Reading a nanobody interface with ribosomal RNA small subunit methyltransferase G

The target, from Sphingomonas, possibly one domain of the protein: MTEDQAQSWIEERFGQGVLTQCQRLVRLILEESERQNLISPASREQIWARHVVDSLQLALFSEQSGAWLDVGTGGGFPGMVVALCRSGDRTVLVEPRRKRADFLSDMAGKLGISERVVVHQSRVQVVRTQARFISARAVSDIEALFAMAQHCTIAETRWLLPRGTLTSLEIDDLAARWSFMFHVEQSVSDSRSSIAIFDQVKRK

The starting nanobody: DVQLQASGGGSVQAGGSLRLSCVASQNLLSFDYVGWYRQVPGSQRERVALIVDDLILHAGSVEGRFTISRDNAKNSIYLQMNNLKPEDSAVYYCRAVLDGDYWGQGTQVTVSS

Folding the sequences together gives this model.
Amino acid sequence: MTEDQAQSWIEERFGQGVLTQCQRLVRLILEESERQNLISPASREQIWARHVVDSLQLALFSEQSGAWLDVGTGGGFPGMVVALCRSGDRTVLVEPRRKRADFLSDMAGKLGISERVVVHQSRVQVVRTQARFISARAVSDIEALFAMAQHCTIAETRWLLPRGTLTSLEIDDLAARWSFMFHVEQSVSDSRSSIAIFDQVKRK
Amino acid sequence: DVQLQASGGGSVQAGGSLRLSCVASQNLLSFDYVGWYRQVPGSQRERVALIVDDLILHAGSVEGRFTISRDNAKNSIYLQMNNLKPEDSAVYYCRAVLDGDYWGQGTQVTVSS
């Protein structure tokens, strides 16, 4: 997906209003990236495909209303981007680093969404949100993520995890201690990437 | 800025025991999780055991034989390895996860049959 194709995809799927807000978001992130590490230098030239569309595509699998929890949001991916198209729903961004958390709060203000975006400068373990959707990008251990955030779940909670390839061995190992429903969707931003979707996650 | 120093490896016969140690340069409670991984040459590092707050997660292959623990006063993570098998032979790495991924230098465990 090229950068122009990414913006066309956003407009087609979510409309010009969401695209305009994504353009503001991209400008703010690129400007702040001169002061702190929010995105890798390698991915900066593909910010629309590798960050914005990669985040926004999660909204295709989250049709129900309800709170969104983004664990380890970093520069605001995917949670801040998803919040642009989820008016009427609360989005909670968890970021332990103060400088990043301050920027996320400032960005939410500049995007005009502060009333529905809450930034927690903390570890997810102390967050008390009951989330309908949980996202986490760049999480290396799904079982650790389940353990850290299970107190934020309800029966209907869906986990939306942008990932590379998951092996059947990794899923079997996880299933030894957790019950869940699981499937994979192909990423629209990169055909080599996938979205791991977990439903009804419960510790055995 | 975060440094992890692993030690305690060595050679042992099958059925033997070893205890690995890892000292962190900062408080262990500041990390999202800590734990032990292992790597056989030509393979990826694989999880052995993690501590996530008060929850302990062991790989199925070591369940009942290995015990992870920590001493917060000493900023140390331990792996007690009992009933060792030749397939446990690997380089063992401690890991701490927060905003980044921090790894110890590794300690060799060799189990002979």

The site combines helical target residues, including Q125, E143, A144, A147, M148 and R177, with loop residues such as R97, R123, S140, D141 and R203. Both chains are numbered sequentially, without an antibody numbering scheme. All structures and binding changes here are computed from modelled interfaces, not measured. Each mutant is made from, and compared with, the best design so far, the incumbent.

1. Q: What does V97E do in the nanobody's CDR3? A: It is predicted to be advantageous and is kept. Valine has no stable contact, while glutamate brushes target A138, V139 and S140. Binder Y37 gains a hydrogen bond to target D141, though some CDR2 packing is lost. A polar side chain may suit this loop, but such light contact explains little.

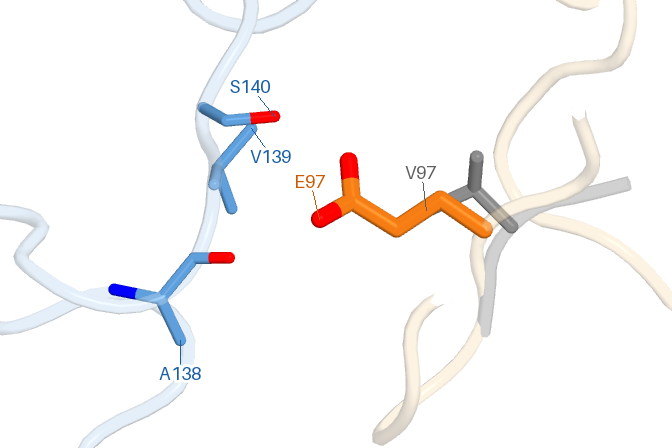
V97E beside target A138, V139 and S140, with the old side chain gray, the new one orange and target residues blue. In every panel, a dashed line is a polar contact in that particular model; the description keeps to bonds found in a majority of the models.

2. Q: What follows from L98D with D99G, both in CDR3? A: Predicted binding is improved, and both are kept. Binder D99 gives up its salt bridge to target R97, and D98 forms one where leucine had no lasting contact. Binder E97 also gains hydrogen bonds to target S140. Moving the charge may seat the loop better, though neither mutation can be credited alone.

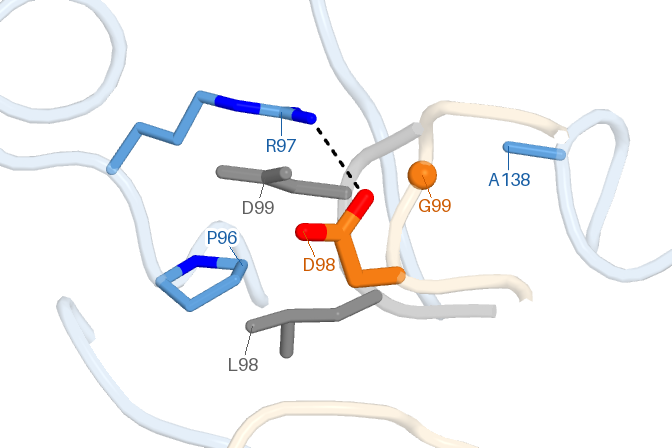
L98D and D99G with target P96, R97 and A138.

3. Q: How does L57F fare in CDR2? A: It is predicted to be advantageous and joins the incumbent. Leucine rests only against target E143, whereas phenylalanine also reaches A147, R177, W178 and R203. The broad ring probably helps by covering the nonpolar parts of these side chains.

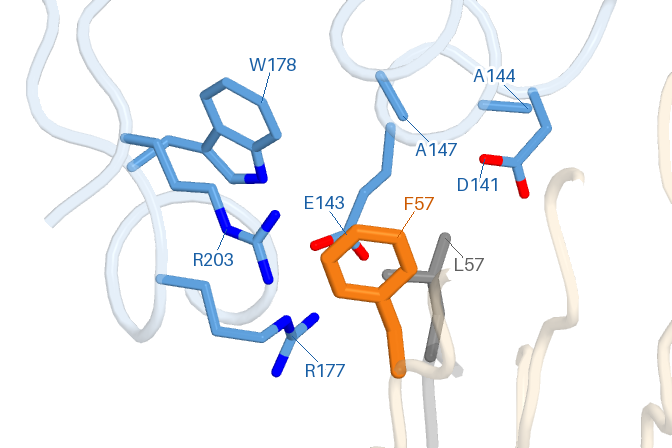
L57F among target E143, A147, R177, W178 and R203.

4. Q: What about V52A, also in CDR2? A: Predicted binding is sharply reduced, so valine stays. Valine lies against target A144 and A147, but alanine reaches only A144. Neighbouring binder D53 also loses its salt bridge to target R123 and hydrogen bond to Q125. Valine's bulk seems both to cover the helix and to position the loop.

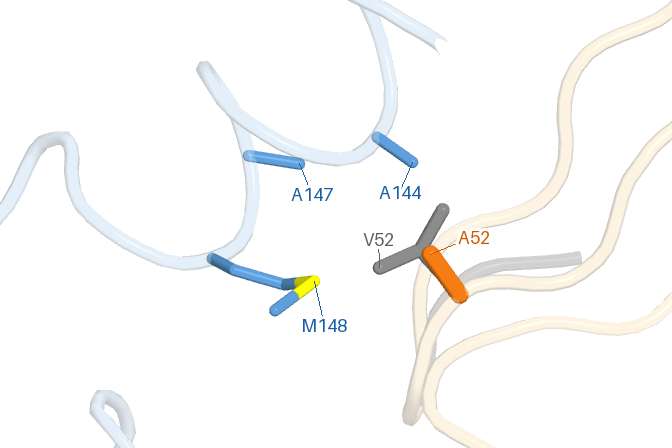
V52A facing target A144, A147 and M148.

5. Q: What is the effect of L50N in CDR2? A: It is predicted to be severely damaging and is dropped. Leucine fits against target D141, E143 and A144. The mutant cannot be placed reliably, so its contacts are unknown, but a polar amide is plausibly a poor substitute for that nonpolar packing.

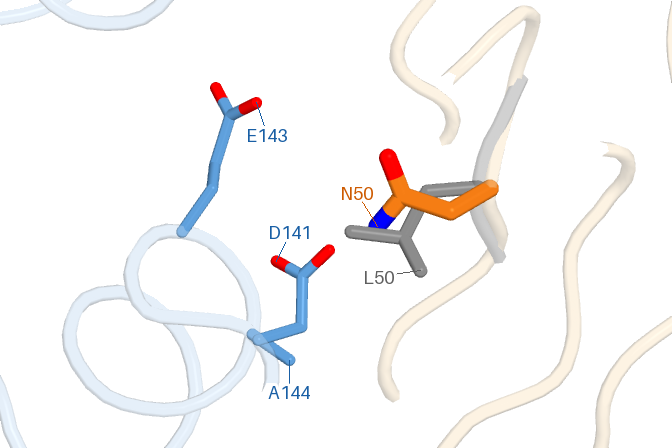
L50N laid onto the earlier design's pose, with target D141, E143 and A144.

6. Q: And L55Q, in the same loop? A: Predicted binding is improved, making this the incumbent. Leucine simply leans on target R203, while glutamine hydrogen-bonds to it. Binder R95 also regains a hydrogen bond to target S140. An amide likely suits these polar surroundings better than a hydrocarbon.

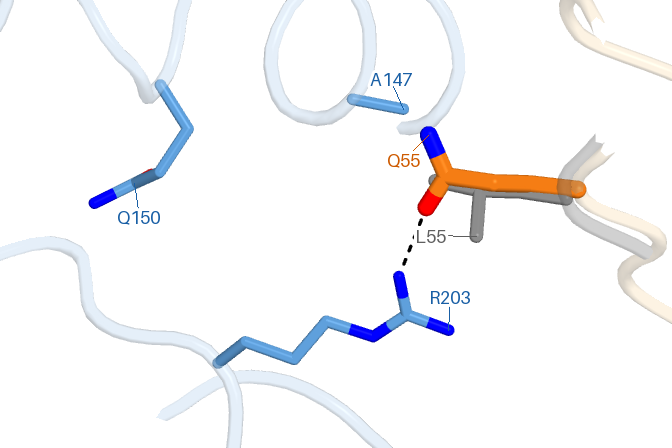
L55Q with target A147, Q150 and R203.

7. Q: What does I56T do in CDR2? A: It is predicted to be tolerated, and the incumbent stands. Neither side chain holds a contact with the target, which probably explains the indifference. Binder V52 picks up packing on target M148 without evident benefit.

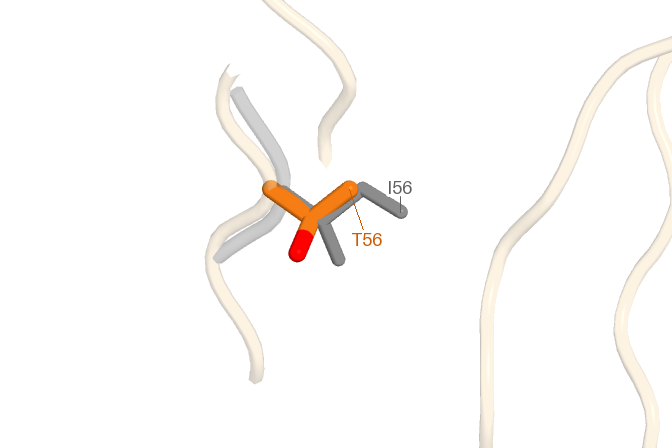
I56T, with no target residue close enough to draw.

8. Q: What comes of D32M and V34M in CDR1, with G100E and D101S in CDR3? A: The set is predicted to be advantageous and is carried forward. Binder position 32 trades a salt bridge to target R123 for packing on V139, while still touching M148. Binder E100 forms salt bridges to target R97 and R100, where glycine only grazed R97. Binder M34 and S101 have no stable target contacts. Both nonpolar packing and charge pairing could contribute, but their shares cannot be separated.

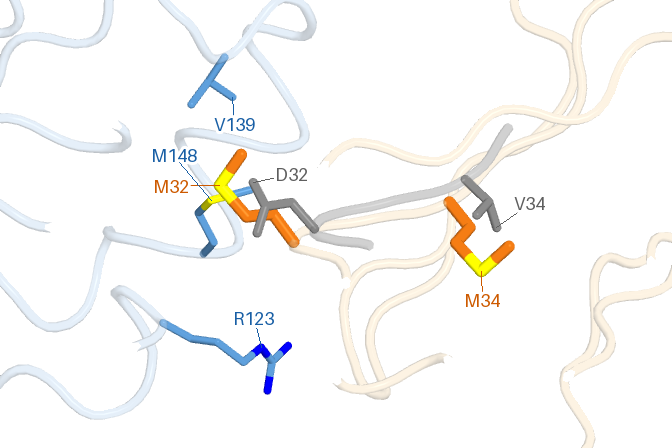
D32M and V34M with target R123, V139 and M148.

9. Q: How do F57Y in CDR2 and G99M in CDR3 fare together? A: Predicted binding is greatly reduced, and both are discarded. Tyrosine keeps most of the ring's packing and hydrogen-bonds to target R203, but loses R177. Methionine presses against target G72, R97 and A138, where glycine hardly touched. Crowding at either position is possible, but the contacts do not explain so large a loss.

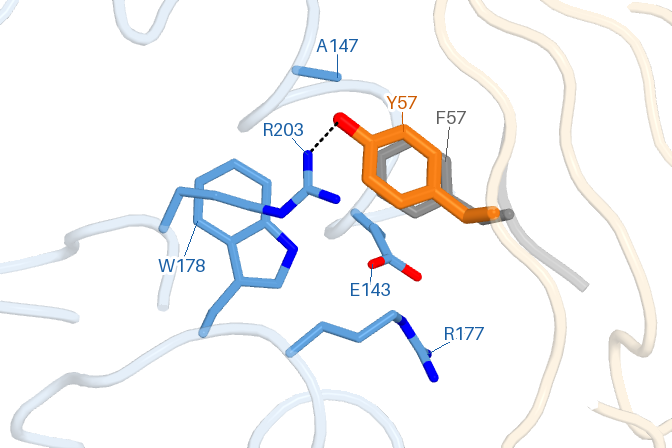
F57Y among target E143, A147, R177, W178 and R203.

10. Q: What happens with L50W in CDR2? A: This is predicted to be highly damaging, so leucine remains. Its packing on target D141, E143 and A144 gives way to a complex with no trustworthy arrangement. Tryptophan may be too large. Together with L50N, this suggests a need for a medium-sized nonpolar side chain.

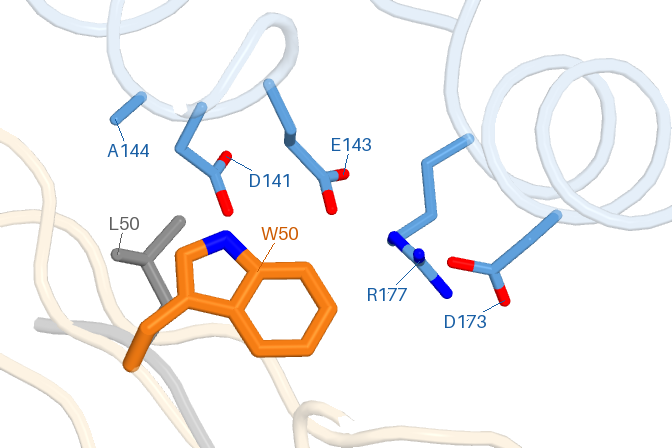
L50W laid onto the earlier design's pose, with target D141, E143, A144, D173 and R177.

11. Q: What about F31L in CDR1 with I56T in CDR2? A: Predicted binding is improved, and both enter the incumbent. Binder position 31 only skims target R123 before and after, and T56 newly brushes target R203. I56T alone was neutral in an earlier background, which hints at F31L, but the contacts offer no clear cause.

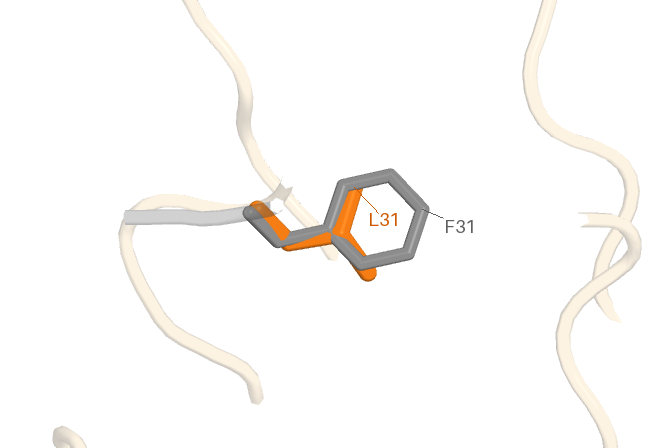
F31L, with no target residue close enough to draw.

12. Q: What results from L29Y in CDR1, F57I in CDR2, and R95E and G99T in CDR3? A: The combination is predicted to be damaging and is dropped. Binder Y29 preserves the backbone hydrogen bond to target R123. However, I57 retains only target E143 from the ring's patch, and binder E95 loses the hydrogen bond to target S140. Binder T99 packs against target G72 and P96 and hydrogen-bonds to R100. The losses apparently outweigh the gains, though no single mutation can be blamed.

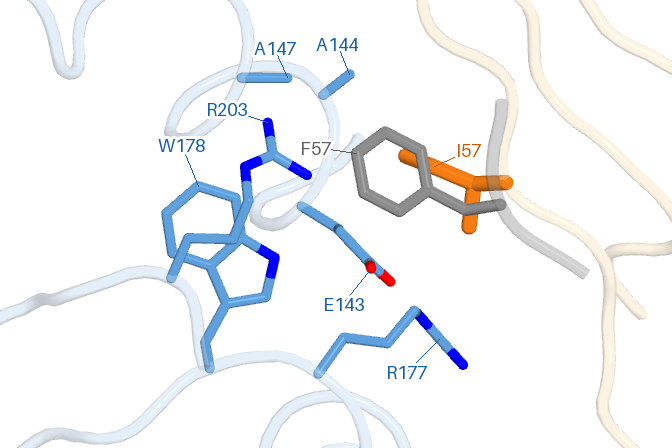
F57I with target E143, A147, R177, W178 and R203.

13. Q: What do G99D and E100D do in CDR3? A: Predicted binding is essentially unchanged, and neither is adopted. Binder D99 forms salt bridges to target R97 and R100, while position 100 loses its now light contact with them. Binder L29 loses its backbone bond to target R123, and V52 its packing on M148. Gains and losses may cancel.

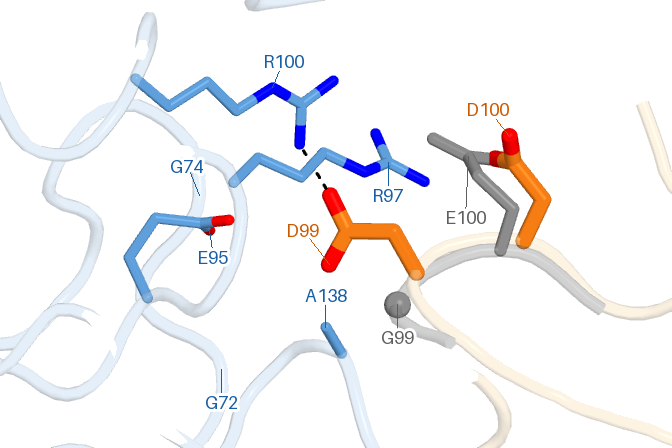
G99D and E100D near target G72, R97, R100 and A138.

14. Q: How does D53Y in CDR2 fare with Y102W in CDR3? A: Predicted binding is strongly reduced, and the incumbent stays. Aspartate's salt bridge to target R123 and hydrogen bond to Q125 give way to tyrosine packing on Q125 and M148 and bonding to the Q125 backbone. Binder W102 loses tyrosine's faint contact with target R97. The missing charge pair is a likely cause, though it is not isolated.

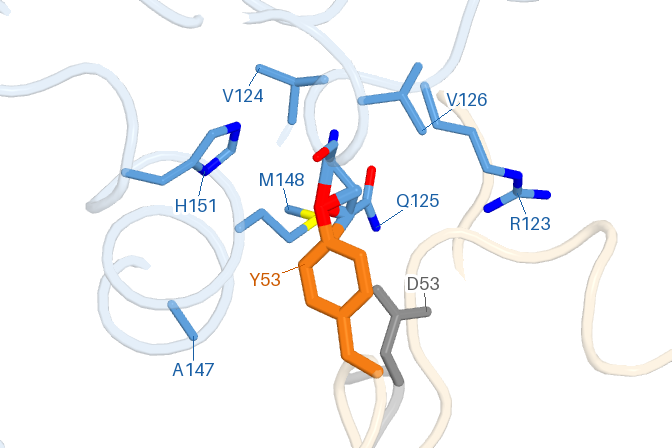
D53Y with target R123, Q125, A147 and M148.

15. Q: What about Y33H in CDR1 with D53R in CDR2? A: The pair is predicted to be very damaging and is rejected. Histidine keeps tyrosine's contact with target A144 but loses D141. Arginine merely rests on target Q125, giving up aspartate's polar bonds, and its positive charge may repel target R123. Either mutation could contribute.

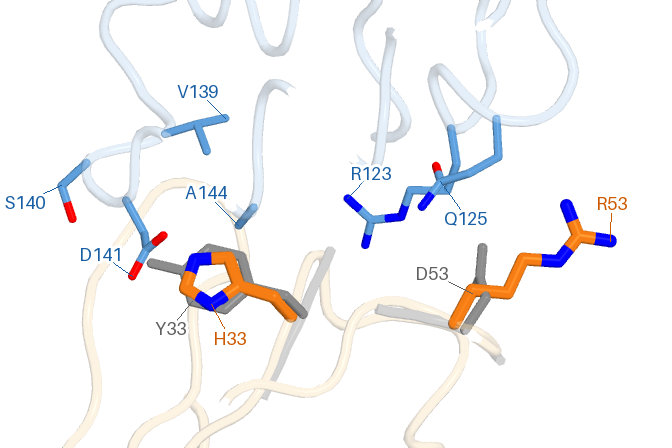
Y33H and D53R with target R123, Q125, D141 and A144.

16. Q: What does F57N do in CDR2? A: Predicted binding is reduced, so phenylalanine stays. Asparagine touches target E143 and R177 but leaves A147, W178 and R203. This lone mutation supports the inference from L57F that broad nonpolar coverage matters here.

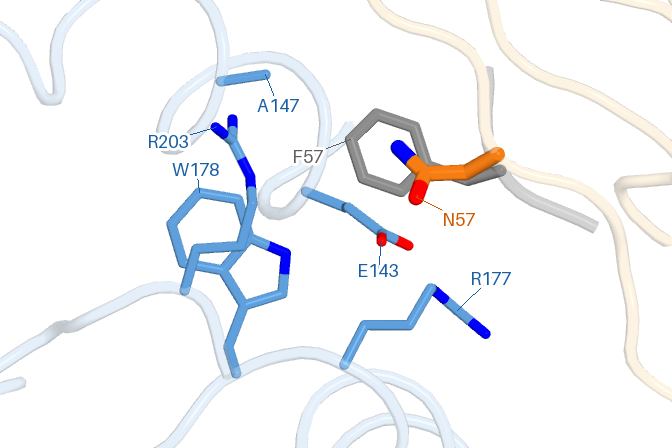
F57N among target E143, A147, R177, W178 and R203.

17. Q: And T56S in CDR2? A: The mutation is predicted to be tolerated, and threonine is retained. Both side chains just graze target R203, so the methyl group probably contributes little.

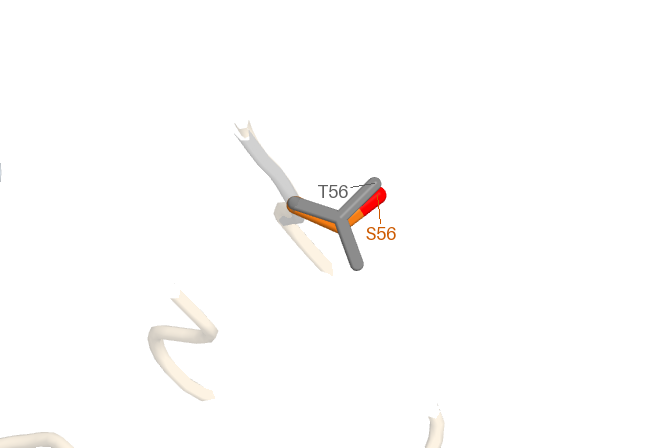
T56S, with no target residue close enough to draw.

The best design overall is mutant 11, with a confidently modelled interface and predicted binding far better than the start. It carries F31L, D32M, V34M, L55Q, I56T, L57F, V97E, L98D, D99G, G100E and D101S.

Its sequence: DVQLQASGGGSVQAGGSLRLSCVASQNLLSLMYMGWYRQVPGSQRERVALIVDDQTFHAGSVEGRFTISRDNAKNSIYLQMNNLKPEDSAVYYCRAEDGESYWGQGTQVTVSS

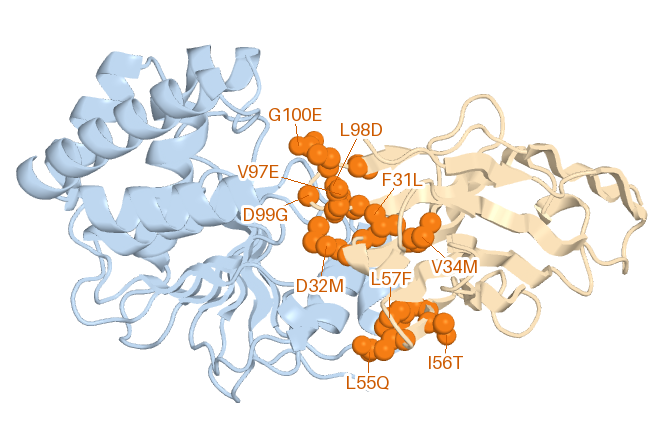
The final complex, with the target pale blue, the binder pale orange and side chains that differ from the start as orange spheres.

The predictions favor a nonpolar core in CDR2: binder L50 against target D141, E143 and A144, V52 against A144, A147 and M148, and the F57 ring across E143, A147, W178 and R203. Binder M32 and Y33 extend this packing, although their individual value is untested.

Around that core, they favor matched polar groups. Binder D53 pairs with target R123 and Q125, and Q55 ends up hydrogen-bonded to the target A147 backbone. Binder E97 and R95 engage target S140, and binder D98 pairs with target R97. Framework R47, never varied, meets the target's acidic D141, E143 and D173.

The clearest things to avoid are a polar or bulky residue at binder position 50, a smaller one at 52, and loss of the ring at 57. Replacing D53, or putting tyrosine at 57 or methionine or threonine at 99, is also suspect, though seen only in combinations. Position 56 appears permissive, and extra salt bridges or hydrogen bonds do not by themselves guarantee better predicted binding.